# Mutations at the interface of a minibinder and Roseibium Gp37

A tryptophan lies on one strand of the target site in Gp37 from Roseibium, a surface built from β-strands and their adjoining loops. The binder is a helical miniprotein of 70 residues. All structures and changes in binding described here come from computational prediction, with no laboratory measurement.

Target sequence: MSVATIRREIEGVFGDEFPSAYPNVAITYENTGFDHDPESFWLRLTIRTNEPRRQDIGASKGLYLTTGVALFQIFVPVGQGTGEGLEIADAIDDIFRARETEHIRFRASTAIPVGVSNSWYQVNVSVPFRAYFFK

Starting binder sequence: NDADNPPEMNKLWPLFFRLMEAHQAGDTEKIPSLLAEAPRITSNPILLGGFFKMYANMFGDDDDDDDAAQ

Computed backbone of the complex, before any changes:
Amino acid sequence: MSVATIRREIEGVFGDEFPSAYPNVAITYENTGFDHDPESFWLRLTIRTNEPRRQDIGASKGLYLTTGVALFQIFVPVGQGTGEGLEIADAIDDIFRARETEHIRFRASTAIPVGVSNSWYQVNVSVPFRAYFFK
Amino acid sequence: NDADNPPEMNKLWPLFFRLMEAHQAGDTEKIPSLLAEAPRITSNPILLGGFFKMYANMFGDDDDDDDAAQ
């Protein structure tokens, strides 16, 4: 229903703050086919949402809640940056914790060290959120 | 994307989204049985700990969205 607005607001918050702190970390969004330099840090942002649910009763207009998660997959080249993946995860948490946008309230993040695969060390950061729309 | 994640993590995501849907709909009676499904999907303590931490972060006892006054 309002997936494009949710995506725009999340990507806006992230793009406004993360690149200035980490100018050498490439940001990849879903459905992109970039070849990544094997010596460079990069991350992928995926946004998933539930279907909206009306929270109030009655009236032709109502308040709708959408819950979702912003998933950041952080890729560190094997043999580099021993703790930098976790530092990037902390930076993502700092950007979003207690953050509110026009429609979105973010919750505390969870970081999961996934491990080494395909010459990358991976850390996943999940940022749960609630989005509210009046329609 | 899903191909870059452990398979058990990919199986936990639908469960987490069903928990979020149950909260959105006010179906609190489903929540205990949904939470009980997680250890049936994986015994990996890192994945389970992350799953339950994420649930607590989303729906825990911190100042939840009380939209009646806001």

Each mutant is made from the running best, initially the starting binder, and compared with it. Mutations always refer to the binder.

## E21K

Glu21, on the binder's first helix, forms a salt bridge with target Arg53. The E21K mutant ranks lower. Lys21 only grazes target Asn50, and the likely cost is the replacement of a complementary charge with one that repels arginine.

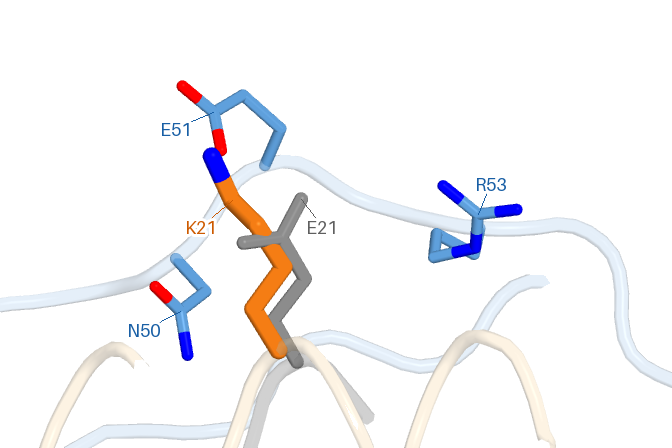
E21K is shown near target Asn50, Glu51 and Arg53, with the old side chain gray, the new one orange and target residues blue. Each close-up shows one of several predicted models, with close polar atoms joined by dashes; the text goes by what most predictions agree on, which may be fewer bonds.

## N5Q

Asn5, in the binder's N-terminal loop, hydrogen-bonds to target Gln73, Gln122 and Asn124. Predicted binding is weaker with N5Q. Gln5 loses these bonds, probably because its extra methylene carries the amide out of position.

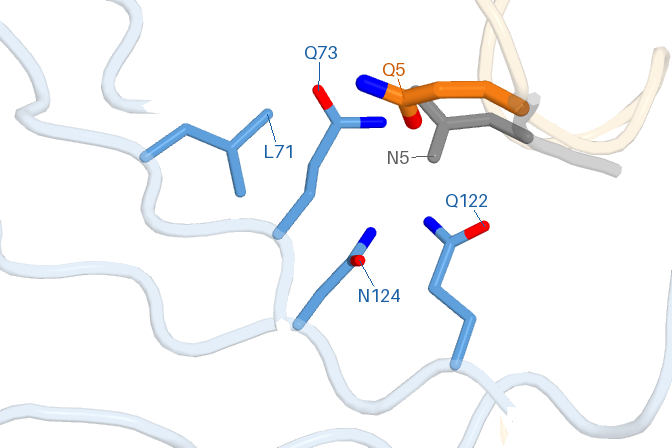
N5Q is shown with target Leu71, Gln73, Gln122 and Asn124.

## W13L, F17E and D67E

On the first helix, Trp13 packs against target Val69 and Leu71, while Phe17 lies against target Arg48, Thr49, Asn50 and Val69. Asp67, in the binder's tail, has no steady contact. The combination is predicted to be severely damaging, and no reliable complex emerges. Removing both aromatic rings from a partly nonpolar patch is a plausible cause, although the mutations are not separated.

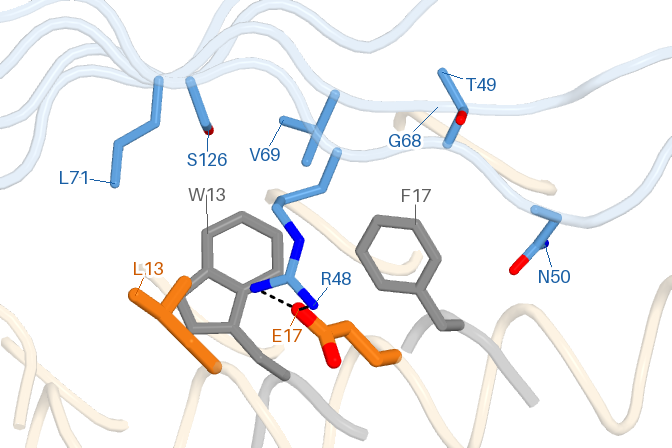
F17E and W13L are shown with target Arg48, Asn50, Val69 and Leu71.

## N1R, D2K and D64E

Binder Asn1 makes a backbone hydrogen bond with target Gln73, whereas Asp2 and Asp64 have no lasting partners. This mutant is computed to be unfavorable. Arg1 and Lys2 only brush the target, and binder Ala3 settles against target Trp42 and Phe75 as binder Asp4 leaves Phe75 and Gln122. Added positive charge near target Arg44 may drive the rearrangement.

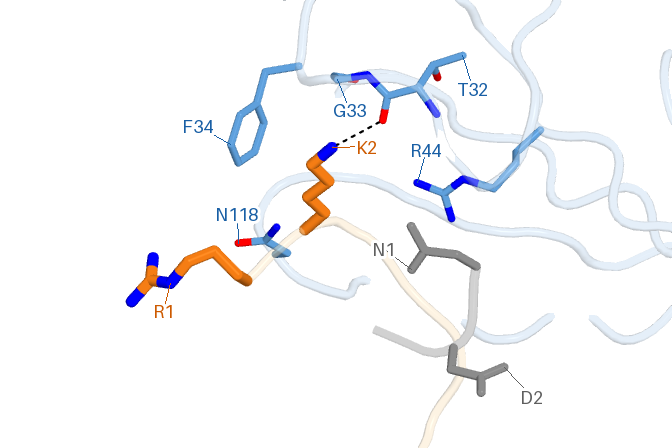
N1R and N-terminal neighbor D2K are shown near target Phe34, Arg44 and Asn118, with the old binder laid onto the new pose.

## A25L, M58A and A68L

Met58, on the third helix, packs against target Thr67, Pro128, Phe129 and Arg130. Ala25 on the first helix and Ala68 in the tail make no steady contact. The mutant is predicted to bind more tightly and becomes the running best.

Leu25 now rests on target Arg53. Ala58 still touches target Pro128 and makes backbone hydrogen bonds with Arg107 and Arg130, while Leu68 stays free. Leucine may cover the aliphatic part of the arginine, and alanine may let its helix sit closer, but neither effect is isolated.

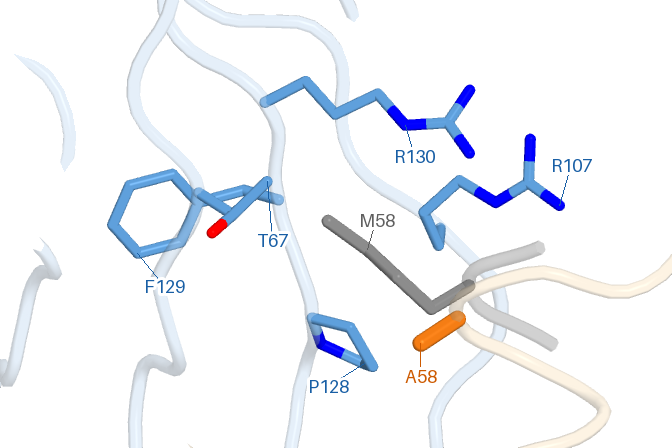
M58A is shown with target Thr67, Arg107, Pro128, Phe129 and Arg130.

## M20E

Met20, on the first helix, lies across target Thr67, Gly68 and Val69. M20E ranks far lower, with no dependable binding pose. Glycine leaves a shallow, uncharged surface that probably suits a flexible nonpolar chain and offers a carboxylate little to replace its water.

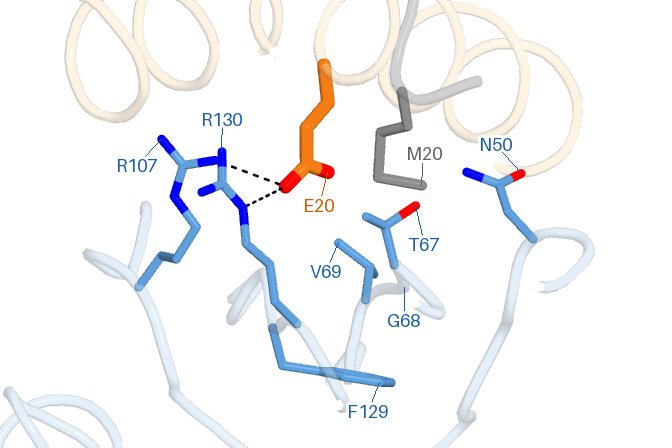
M20E is shown with target Thr67, Gly68 and Val69.

## F17Y, L25A and D63I

Binder Phe17 packs against target Arg48, Thr49 and Val69, and its backbone bonds to Asn50. Leu25 touches target Arg53, and Asp63 in the tail has no steady partner. Predicted binding is much weaker. Tyr17 retains only Arg48, and although Ala25 still touches Arg53, the salt bridge from binder Glu21 disappears. The added hydroxyl may not fit, displacing the ring.

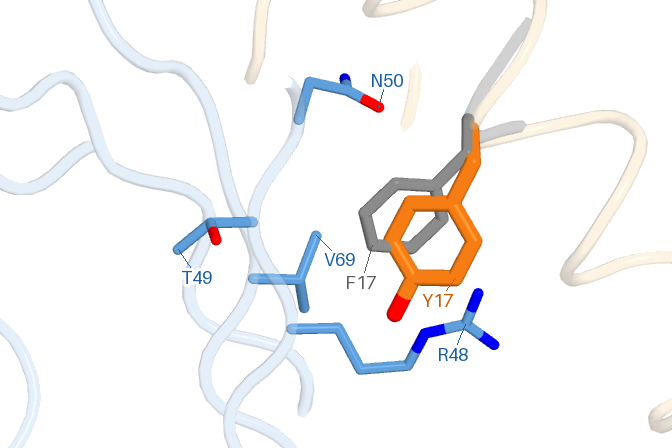
F17Y is shown with target Arg48, Thr49, Asn50 and Val69.

## N5V

The binder's Asn5 still bonds to target Gln73, Gln122 and Asn124. N5V is computed to be strongly unfavorable. Valine's side chain cannot form hydrogen bonds, and binder Asn1 and Asp4 also lose contacts, suggesting that asparagine holds the whole loop in place.

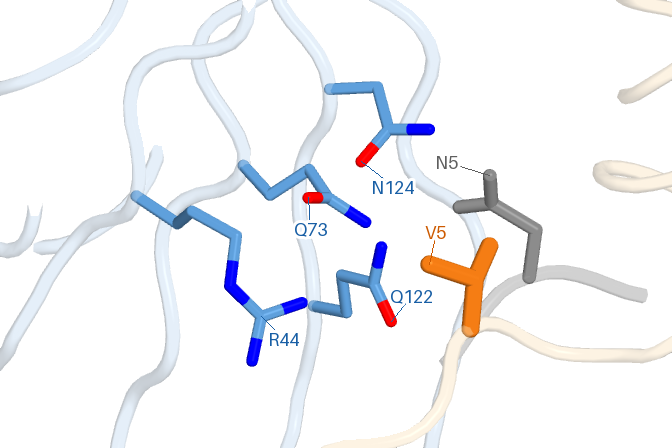
N5V is shown with target Arg44, Gln73, Gln122 and Asn124.

## D4F

Asp4, in the same loop, forms a salt bridge with target Arg44, touches Phe75 and bonds through its backbone to Gln122. D4F is predicted to be advantageous and is carried forward as the running best.

Phe4 packs against target Trp42 and Phe75 and keeps the backbone bond. Binder Asp2 takes over the salt bridge with Arg44 and bonds to Gln73, as Asn1 lets go of both. The gain probably comes from adding aromatic packing while a neighbor preserves the charge pair.

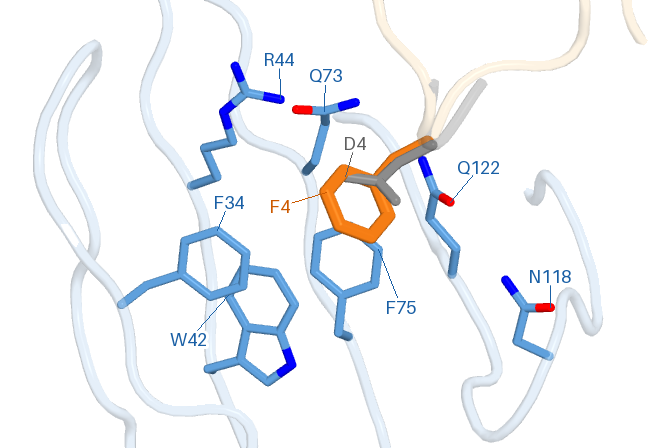
D4F is shown with target Trp42, Arg44, Phe75 and Gln122.

## F4S, Q24A and A58E

Binder Phe4 sits against target Trp42 and Phe75, and Ala58 against Pro128. Gln24, on the first helix, hydrogen-bonds to target Thr67 and the backbones of Glu51 and Leu65. The mutant ranks far lower and yields no trustworthy complex. It removes a ring, removes an amide and places a charge beside proline, any of which could contribute.

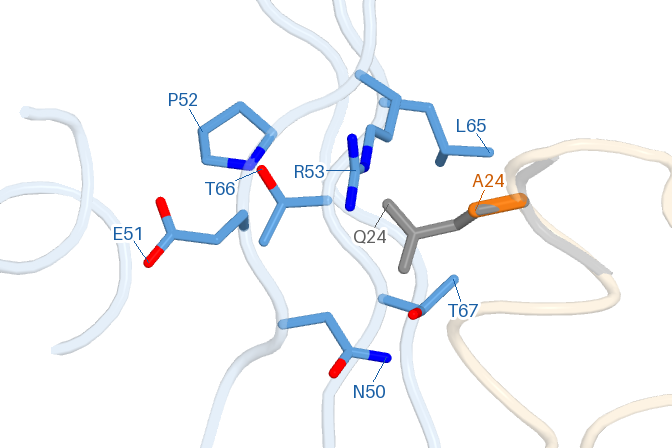
Q24A is shown near target Glu51, Arg53, Leu65 and Thr67, with the mutant laid onto the earlier pose.

## F17Y, T28I and Y55V

Binder Phe17 contacts target Arg48, Thr49, Asn50 and Val69. Thr28 on the second helix and Tyr55 on the third have no steady target contact. This mutant is predicted to bind much more weakly. Tyr17 again keeps only Arg48, and the other new residues stay off the target. The repeated pattern implicates the hydroxyl, though losing Tyr55 could also disturb the binder's fold.

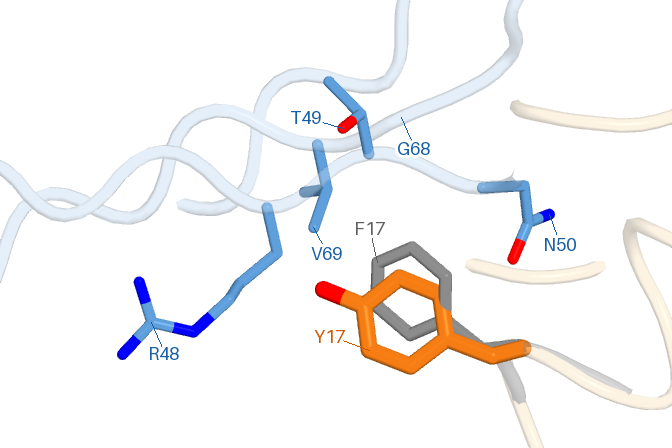
F17Y is shown with target Arg48, Thr49, Asn50, Gly68 and Val69.

## N5Q, L25A and G49D

Binder Asn5 bonds to target Gln73, Gln122 and Asn124, Leu25 rests on Arg53, and Gly49 on the third helix has no steady partner. The combination is computed to be unfavorable. Gln5 bonds only to Asn124, Ala25 still touches Arg53, and Asp49 makes no lasting contact. N5Q, which ranks lower on its own, is a likely contributor.

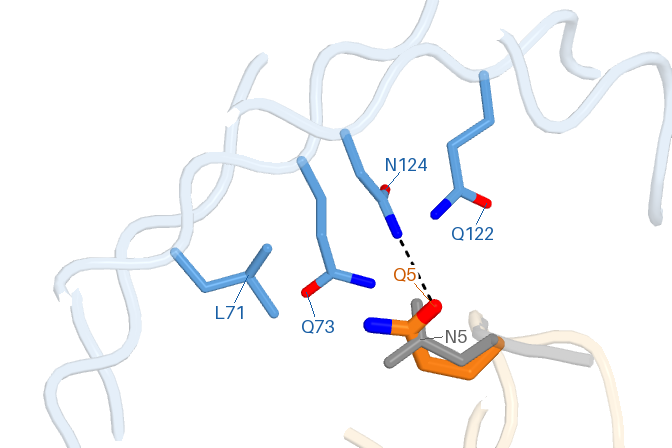
N5Q is shown among target Leu71, Gln73, Gln122 and Asn124.

## N5Q, L25A and L68A

The same mutations at binder Asn5 and Leu25, which contact the target's amide cluster and Arg53 respectively, now accompany a change at the free tail residue Leu68. This mutant also ranks lower. Gln5 again bonds only to Asn124, and binder Phe17 loses its backbone bond to target Asn50. The longer amide appears to fit poorly in this background too.

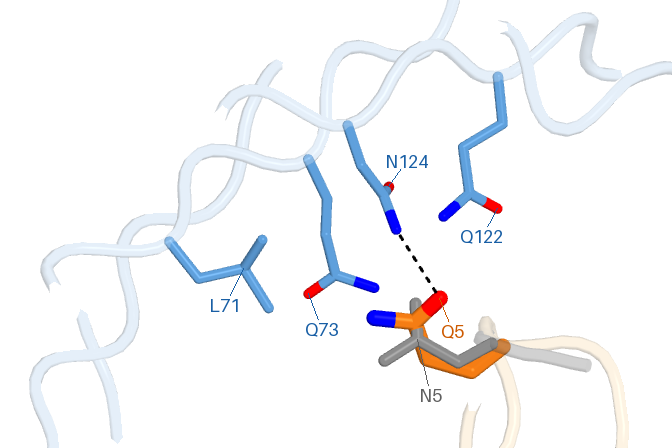
N5Q is shown beside target Gln73, Gln122 and Asn124.

## F4V, M20F and F59L

Binder Phe4 packs against target Trp42 and Phe75, Met20 covers Thr67 through Val69, and Phe59 on the third helix grazes Arg107 and Arg130. The set is predicted to be highly damaging, leaving the binder without a reliable pose. All the replacements are hydrophobic, so shape may be responsible: valine has less reach, and a rigid ring may crowd the strand at Gly68.

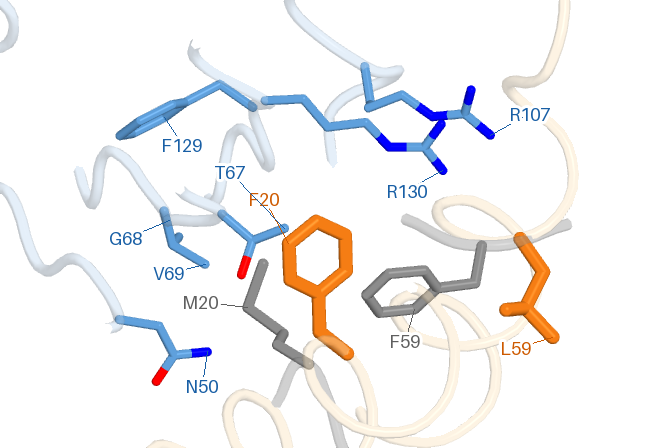
M20F and F59L are shown near target Thr67, Gly68, Val69, Arg107 and Arg130, with the mutant laid onto the earlier pose.

## M9H

Met9, on the first helix, packs against target Ile112. With M9H, predicted binding is weaker. His9 gains a hydrogen bond to target Asn124 but leaves Ile112, and the polar contact apparently fails to compensate for the nonpolar one.

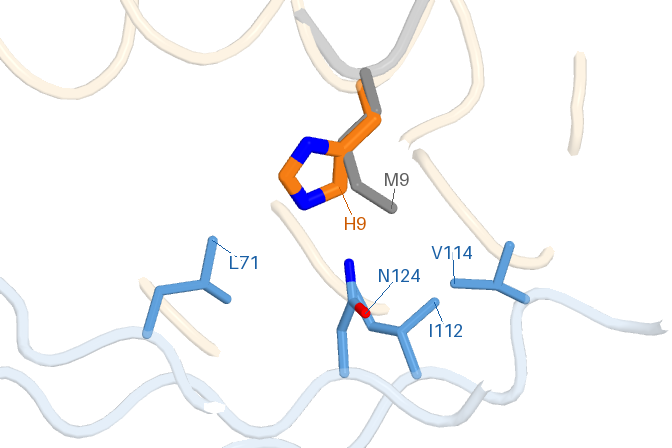
M9H is shown with target Leu71, Ile112, Val114 and Asn124.

## N5D, F17N and L25Y

Binder Asn5 bonds to target Gln73, Gln122 and Asn124, Phe17 spans Arg48 through Asn50 and Val69, and Leu25 touches Arg53. The mutant ranks lower. Asp5, similar in shape to asparagine, keeps the same partners, and Tyr25 packs on Arg53 and adds a backbone bond. Asn17 only skims Asn50, making the lost ring the likeliest cost.

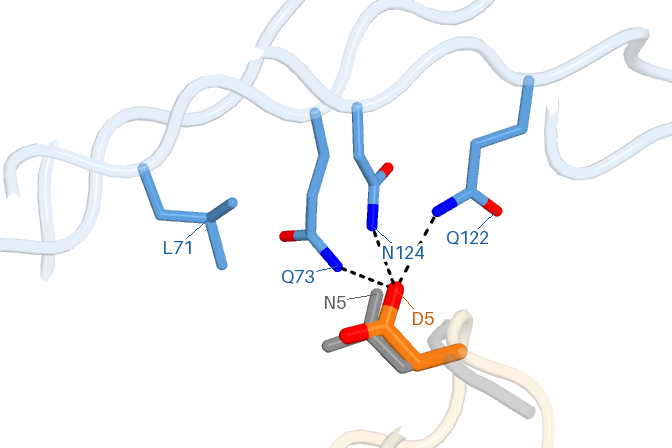
N5D is shown with target Leu71, Gln73, Gln122 and Asn124.

## E29D

Glu29, on the binder's second helix, has no steady target contact. E29D is predicted to be tolerated, with essentially no change, and the running best stands. Asp29 preserves the charge and likewise stays clear of the target.

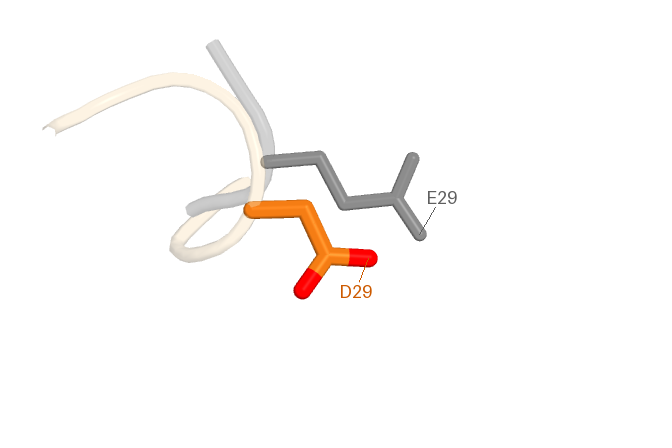
E29D is shown with no target residue close enough to draw.

## M20W

Binder Met20 packs along target Thr67, Gly68 and Val69. M20W is computed to be very unfavorable, and no credible pose is found. Together with the glutamate and phenylalanine mutants, this suggests that the position needs a side chain that is both nonpolar and slender.

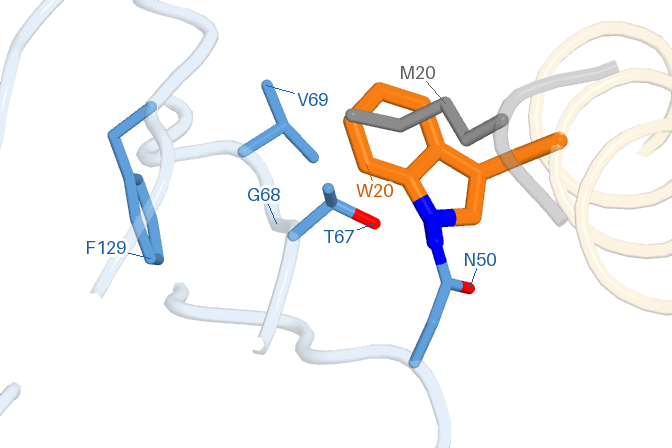
M20W is shown with target Asn50, Thr67, Gly68, Val69 and Phe129.

## Q24R, L47F and K53M

Binder Gln24 bonds to target Thr67 and the backbones of Glu51 and Leu65. On the third helix, Leu47 grazes target Ile112 and Lys53 packs on Thr110. The mutant is predicted to bind more weakly. Arg24 keeps the backbone bonds but loses Thr67 and sits close to target Arg53, where repulsion is plausible. Phe47 makes only glancing contact, and Met53 still touches Thr110.

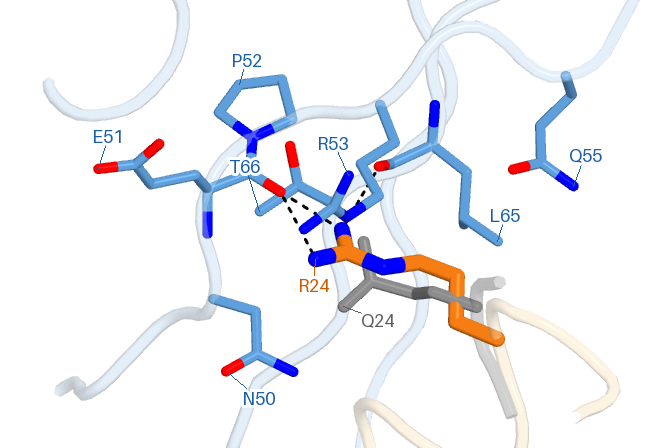
Q24R is shown with target Glu51, Arg53 and Leu65.

## The resulting design and what the target favors

The best design overall carries D4F, A25L, M58A and A68L. It ranks higher than the starting binder, and its interface is predicted with confidence.

Final binder sequence: NDAFNPPEMNKLWPLFFRLMEAHQLGDTEKIPSLLAEAPRITSNPILLGGFFKMYANAFGDDDDDDDLAQ

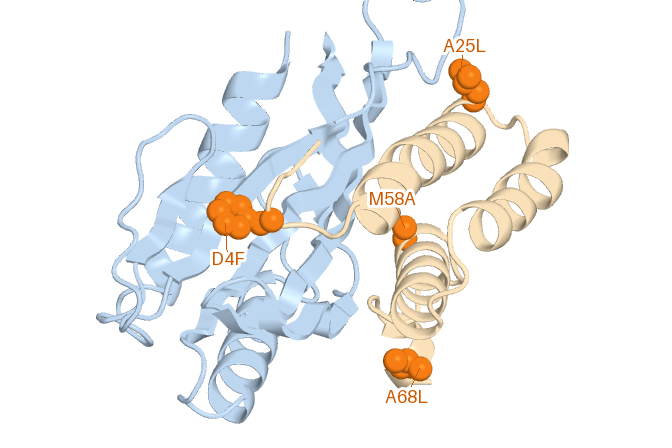
The final complex is shown with the target pale blue, the binder pale orange and side chains that differ from the start as orange spheres.

In the binder's N-terminal loop, the predictions favor an aromatic ring at position 4 against target Trp42 and Phe75, with an acidic neighbor for Arg44. Position 5 suits a short polar side chain, with asparagine best supported, bonding to target Gln73, Gln122 and Asn124.

Along the first helix, they favor nonpolar packing: Met9 on target Ile112, Trp13 and Phe17 around Val69, and a slender Met20 over Gly68. Glu21 supplies the counter-charge for target Arg53, and Gln24 bonds to the nearby backbone. Leucine at 25 and alanine at 58 are supported only as part of a group, and the case for Trp13, Phe17 and Gln24 also rests on combined mutations.

The predictions argue against positive charge near target Arg53, a longer or nonpolar side chain at binder position 5, histidine at 9, tyrosine or small polar residues at 17, and charge or bulky rings at 20.